The target was an ASCH domain-containing protein from the Terrabacteria group.

Target sequence: MSAAPLPEGDWIRGISVQQPHATCIVTGAKGIENRPRPWSWRGWMLLHAGQRIDRPALRVPLIARTIRGRELTTGAVIGIARLVDCHRDPEGSEPCTPWAQVGTWHLVLQDVQELPLPVPAAGQLGPWKPTEGLLERVFQQLPAFRP

Starting binder: MSLREFMKEKFGKDWVKAGAELLEMISAEADKKELKAYFRSKGLSDKDYELFAEKFQEYQTTKNMN

All structures and binding outcomes here are computational predictions, and none was measured.

The first variant, p.Arg4Glu, was predicted to be severely damaging. In the binder's first helix, Arg4 had formed a salt bridge with the target's Glu114 and rested against Pro116, despite lying near the target's like-charged Arg70. With glutamate, no reliable bound arrangement emerged, probably because attraction to Glu114 had become repulsion.

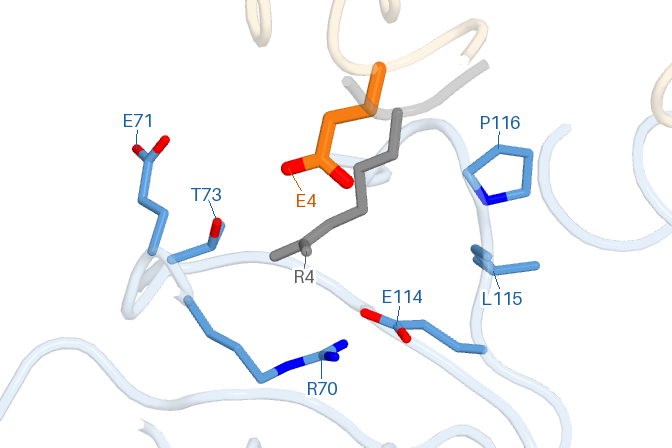
Binder substitution p.Arg4Glu, with the old side chain in gray, the new in orange, and target residues including Arg70, Glu114 and Pro116 in blue. Each close-up shows one of several predicted models, with close polar atoms joined by dashes; only those that persist from model to model count as bonds in the text.

The pair p.Arg4Trp/p.Ser27Arg was also predicted to bind far worse. It removed both the Arg4 salt bridge and the serine whose hydrogen bond had linked the binder's second helix to the target's Gln140. The complex could not be modelled with confidence, and the two substitutions' effects could not be separated.

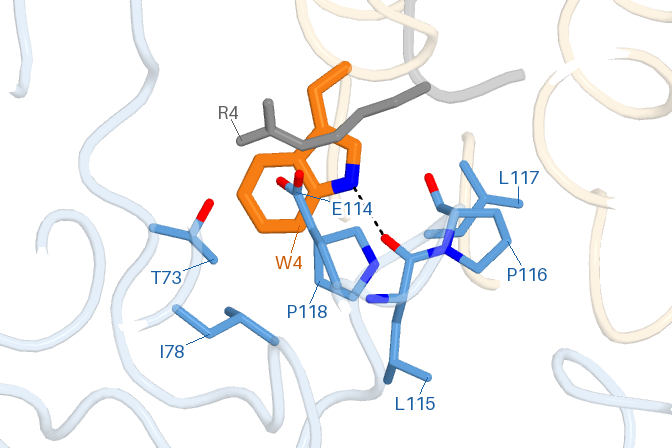
p.Arg4Trp near target Glu114, Pro116 and Leu117.

With p.Ser27Val, the modelled interface improved. Valine gave up the hydrogen bond but nestled against the target's Glu136, Arg137 and Gln140, whose side-chain carbons plausibly suited a small hydrophobic partner. The binder's Asn64 also gained contacts with target Pro143 and Ala144. This variant became the incumbent, the design to beat.

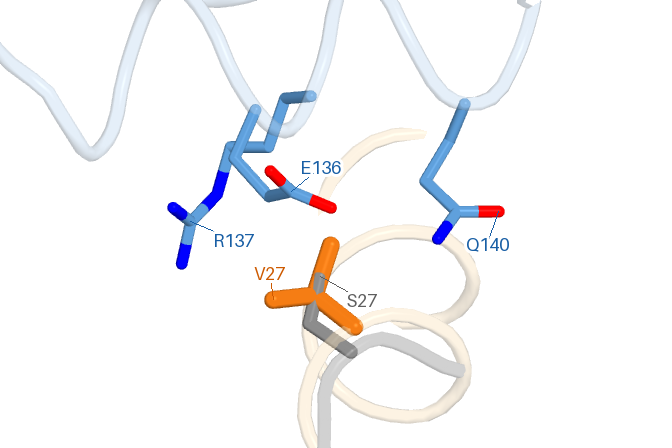
p.Ser27Val beside target Glu136, Arg137 and Gln140.

The substitution p.Trp15Tyr was predicted to be damaging. Like tryptophan, tyrosine lay against the target's Glu71 and Pro118 from the second helix, and it even added a hydrogen bond to Glu71. The binder's Phe52, however, lost contact with target Leu117, hinting at an unhelpful shift in packing elsewhere.

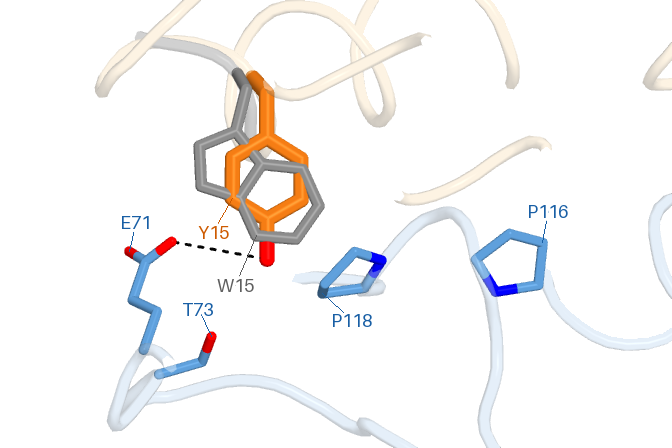
p.Trp15Tyr with target Glu71 and Pro118.

The modelled interface deteriorated with p.Val27Leu. Leucine touched the same three target residues as valine, and the binder's Glu24 gained a salt bridge to target Arg137. The contacts therefore did not explain the decline, though the longer side chain may have fitted less comfortably.

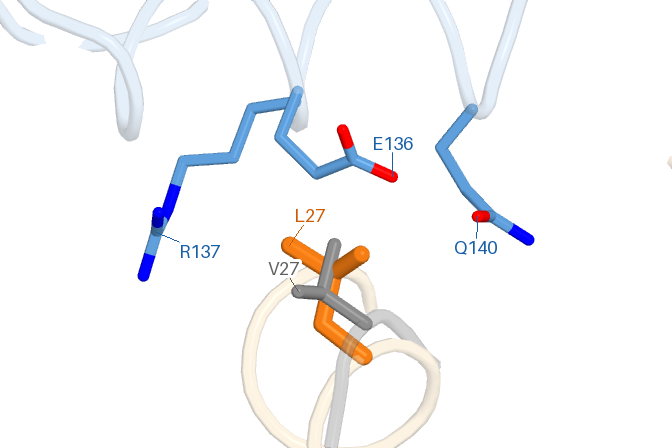
p.Val27Leu against target Glu136, Arg137 and Gln140.

Shortening an acid in the second helix, p.Glu24Asp, was predicted to be advantageous. The incumbent's Glu24 only grazed the target's Arg137, whereas aspartate formed a salt bridge with it, perhaps by holding the charge in a better position. Meanwhile, the binder's tail rearranged: Asn64 released target Pro143 and Ala144, and Met65 met target Trp44 and Phe145. Asp24 was carried forward alongside Val27.

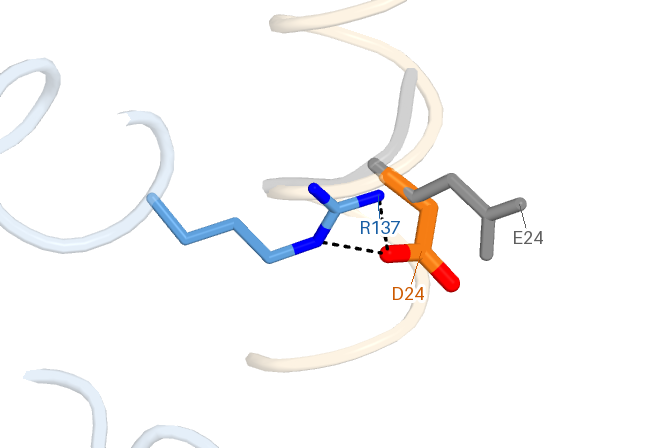
p.Glu24Asp next to target Arg137.

Reversing that charge with p.Asp24Lys gave a variant predicted to bind worse. Lysine could not pair with the target's positive Arg137 and hardly reached it. The binder's Leu23 also slipped from Arg137 toward Gln140, so in this background the salt bridge may have steadied nearby packing.

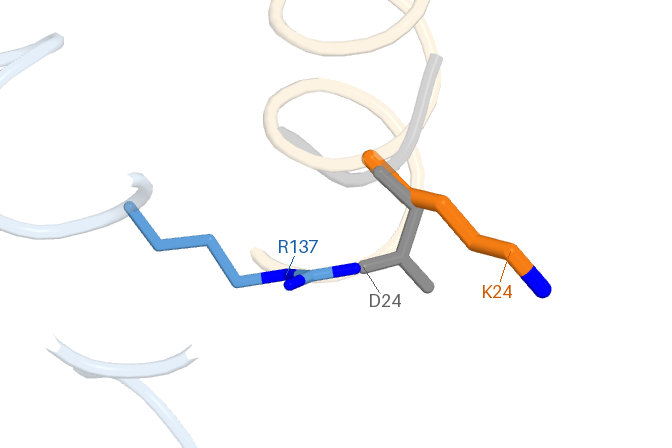
p.Asp24Lys and target Arg137.

The conservative p.Leu23Ile was predicted to be damaging. Isoleucine kept leucine's contacts from the second helix to the target's Leu117, Arg137 and Gln141. However, the binder's Phe56, Lys63 and Met65 each lost a contact, while Arg4 and Val27 gained one. Branching closer to the backbone may have altered how the binder sat.

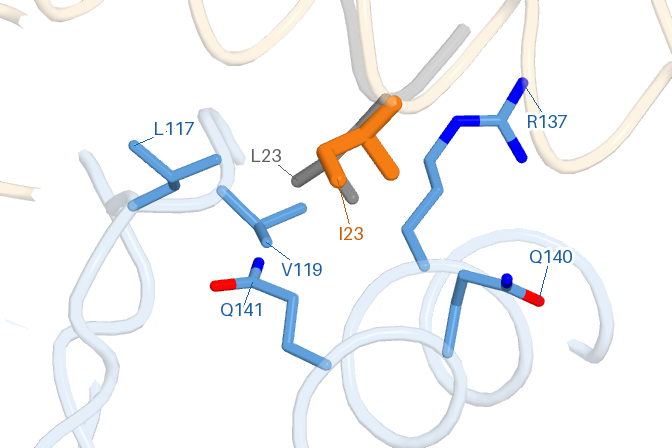
p.Leu23Ile among target Leu117, Arg137 and Gln141.

With p.Arg4Tyr, the modelled interface deteriorated. Tyrosine still touched the target's Pro116 but lost Glu114 altogether, and the binder's Lys8 parted from target Glu71. An uncharged ring apparently could not replace arginine's ionic pairing.

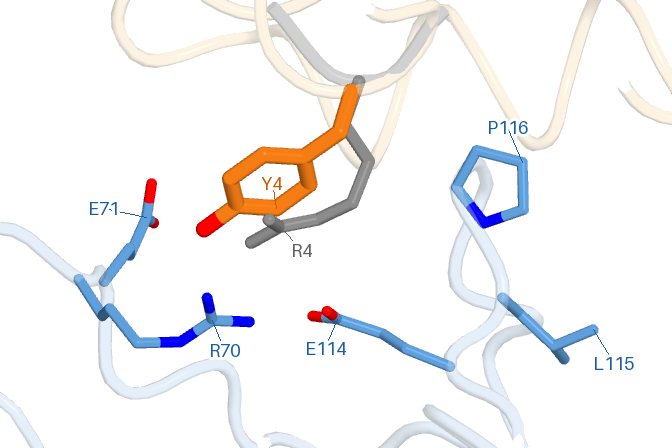
p.Arg4Tyr near target Arg70, Glu114 and Pro116.

The variant p.Leu23Val was predicted to bind worse. Valine reached the same target residues as leucine, but the binder's Lys63 and Met65 lost their respective contacts with target Leu142 and Trp44. As with isoleucine, hydrophobicity seemed insufficient without leucine's shape.

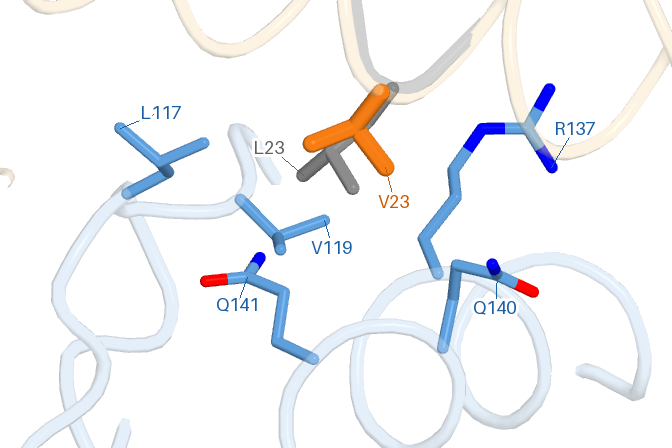
p.Leu23Val facing target Leu117, Arg137 and Gln141.

Trimming further, p.Leu23Ala, was predicted to be highly damaging, and the binder found no dependable placement. A lone methyl group was presumably too small to fill the space between the target's Leu117, Arg137 and Gln141.

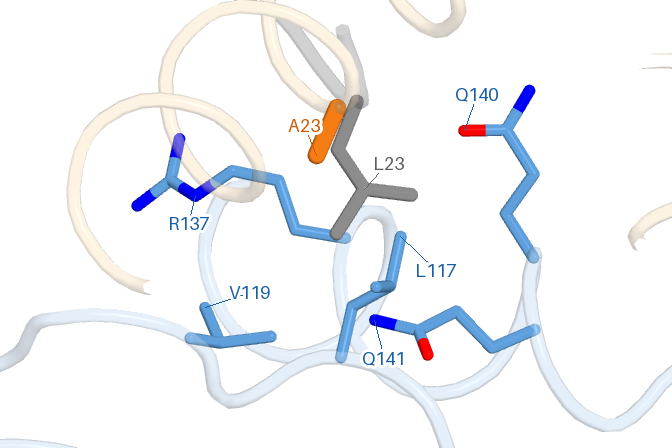
p.Leu23Ala with target Leu117, Arg137 and Gln141.

The modelled interface deteriorated sharply with p.Gln60Glu, in the binder's fourth helix. Glutamine had hydrogen-bonded to the backbone of the target's Gln140 and leaned on Pro143. Glutamate kept only the latter contact, probably because a carboxylate cannot donate a hydrogen bond to a backbone carbonyl. The binder's Tyr59 and Lys63 also lost hold of target Leu142.

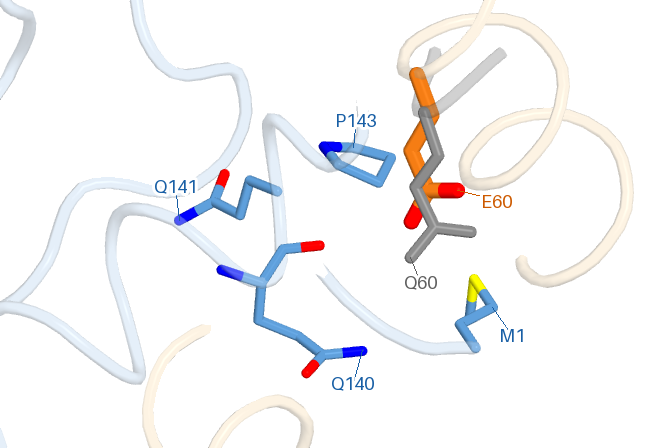
p.Gln60Glu beside target Gln140 and Pro143.

The double variant p.Met7Leu/p.Lys63Tyr was predicted to bind much worse. In the first helix, leucine preserved methionine's contact with the target's Leu117. In the tail, tyrosine kept lysine's contact with target Leu142 and added Gln113. Yet the binder's Leu3 and Phe52 both left Leu117, and Phe56 left Gln140. That loosening may explain the result, but neither substitution could be singled out.

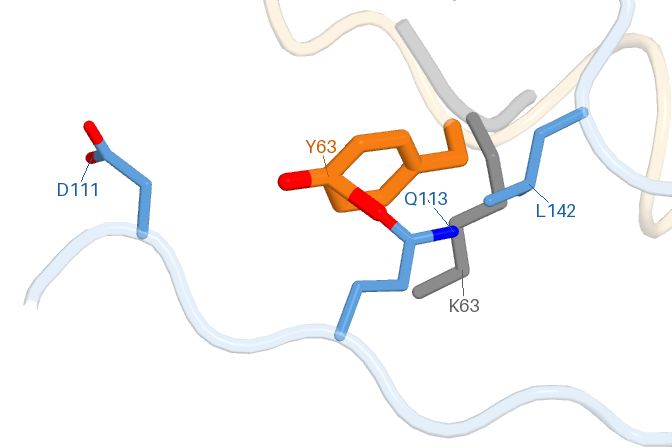
p.Lys63Tyr near target Gln113 and Leu142.

Together, p.Leu3Val/p.Gln60Arg were predicted to be advantageous. Valine retained leucine's packing from the first helix onto the target's Pro116 and Leu117. Arginine, a hydrogen-bond donor like glutamine, preserved the link to the target's Gln140 backbone and the Pro143 contact while adding Gln141. The gain came even though the binder's Met65 let go of target Trp44 and Phe145. Neither substitution was isolated, and both entered the incumbent.

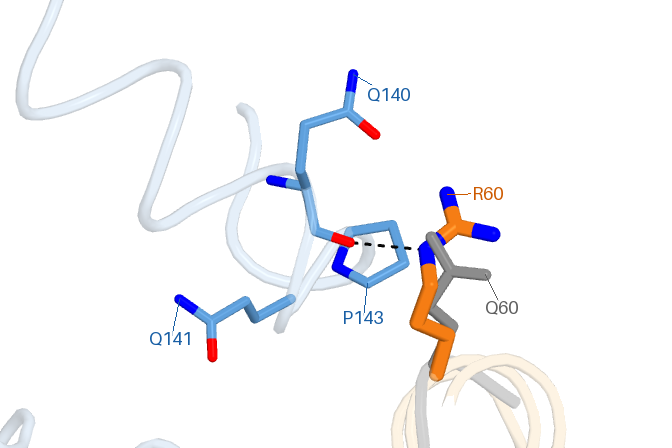
p.Gln60Arg with target Gln140, Gln141 and Pro143.

The variant p.Arg60Leu was predicted to bind worse. Leucine still lay against the target's Gln141 and Pro143 but could not hydrogen-bond to the Gln140 backbone, and the neighbouring binder residue Tyr59 rearranged its contacts. Together with the glutamate result, this suggested that position 60 needed a donor.

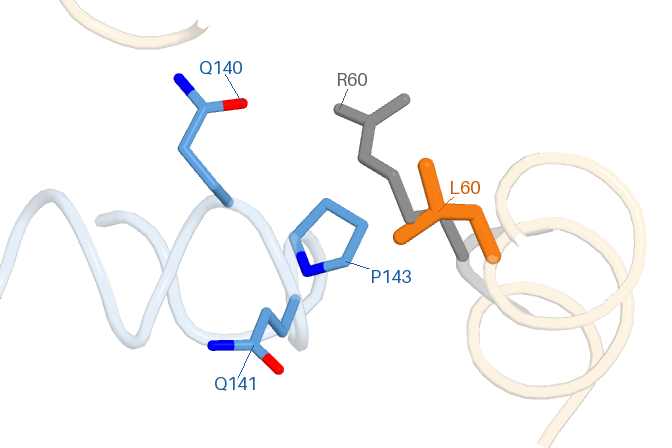
p.Arg60Leu against target Gln140, Gln141 and Pro143.

The substitution p.Trp15Pro was predicted to be tolerated, performing about as well as the incumbent without displacing it. Proline made no lasting target contact where tryptophan had covered Glu71 and Pro118. That packing thus appeared dispensable here, and the contacts did not settle why tyrosine had been harmful in an earlier background.

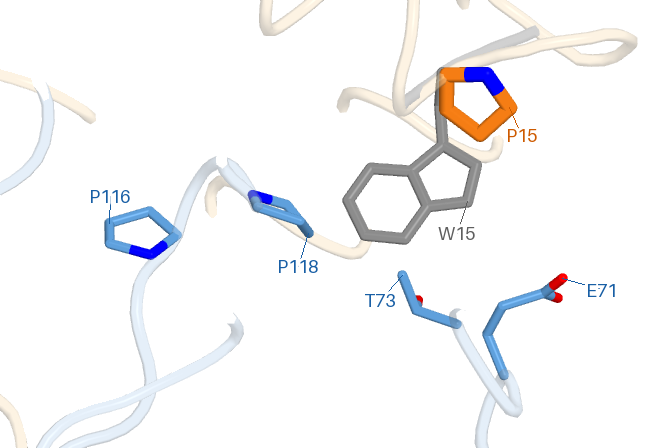
p.Trp15Pro near target Glu71 and Pro118.

With p.Tyr59Ala, in the fourth helix, the modelled interface improved. Tyrosine had hydrogen-bonded to the target's Glu114 backbone and touched Pro116 and Leu142; alanine kept only Pro116. The binder's Met7 and Leu23 also left target Leu117. In exchange, its Arg4 gained hydrogen bonds to the backbone of target Leu115 and Pro116, and its Val27 touched Gln140. Removing the ring may have let the binder settle more favorably. This became the new incumbent.

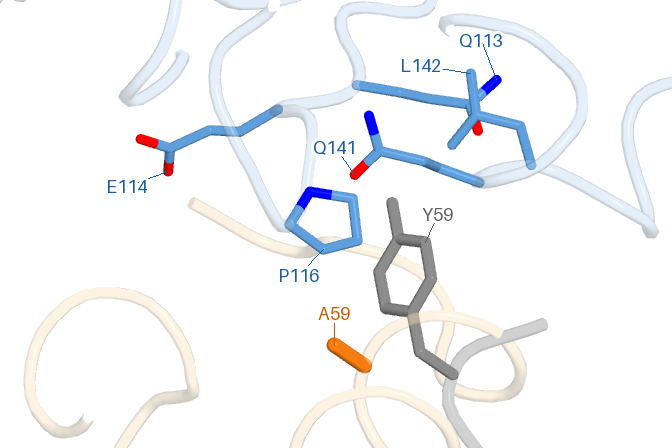
p.Tyr59Ala beside target Glu114, Pro116 and Leu142.

Repeated in this background, p.Asp24Lys was predicted to be tolerated, with essentially no change, and the incumbent stayed. Lysine again lost the salt bridge and merely brushed the target's Arg137. The interface may by then have relied less on that pairing.

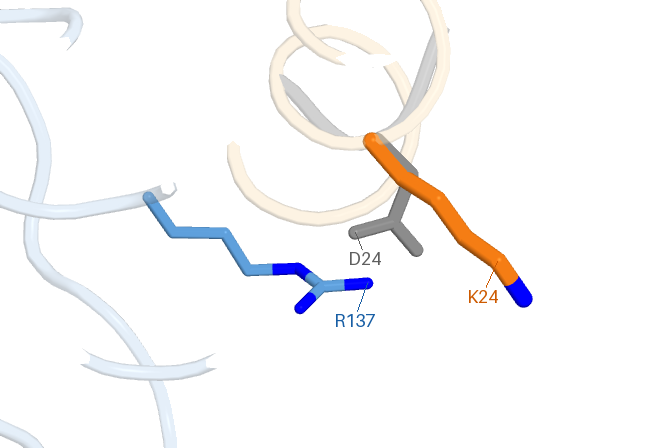
p.Asp24Lys alongside target Arg137.

The best design overall carried p.Leu3Val/p.Glu24Asp/p.Ser27Val/p.Tyr59Ala/p.Gln60Arg. It was predicted to bind far better than the starting binder, with a confidently modelled interface.

Final binder: MSVREFMKEKFGKDWVKAGAELLDMIVAEADKKELKAYFRSKGLSDKDYELFAEKFQEARTTKNMN

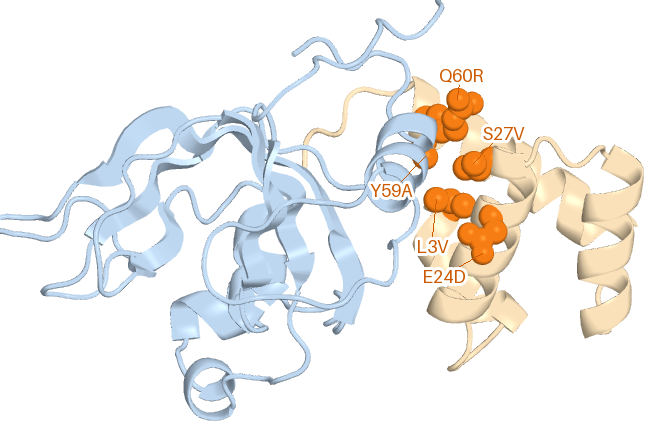
The whole final complex, with the target in pale blue, the binder in pale orange and side chains that differ from the start as orange spheres.

For this target, the predictions favored a binder that covered two features: the loop from Glu114 to Pro120, and the helix from Glu136 to Gln141. On the loop, binder Arg4 paired with target Glu114 and Glu71 and hydrogen-bonded to the backbone, while binder Val3, Val16, Ala20, Phe52 and Phe56 covered the target's prolines and Leu117. On the helix, the predictions favored leucine at binder position 23, compact valine at 27, and a hydrogen-bond donor such as arginine or glutamine at 60. Small alanine was preferred over tyrosine at 59. Aspartate at 24 helped, although its salt bridge mattered less later, and tryptophan at 15 appeared optional.

The predictions argued against an acid at binder positions 4 or 60, an aromatic ring at 4, a smaller or beta-branched residue at 23, leucine at 27 or 60, and tyrosine at 15.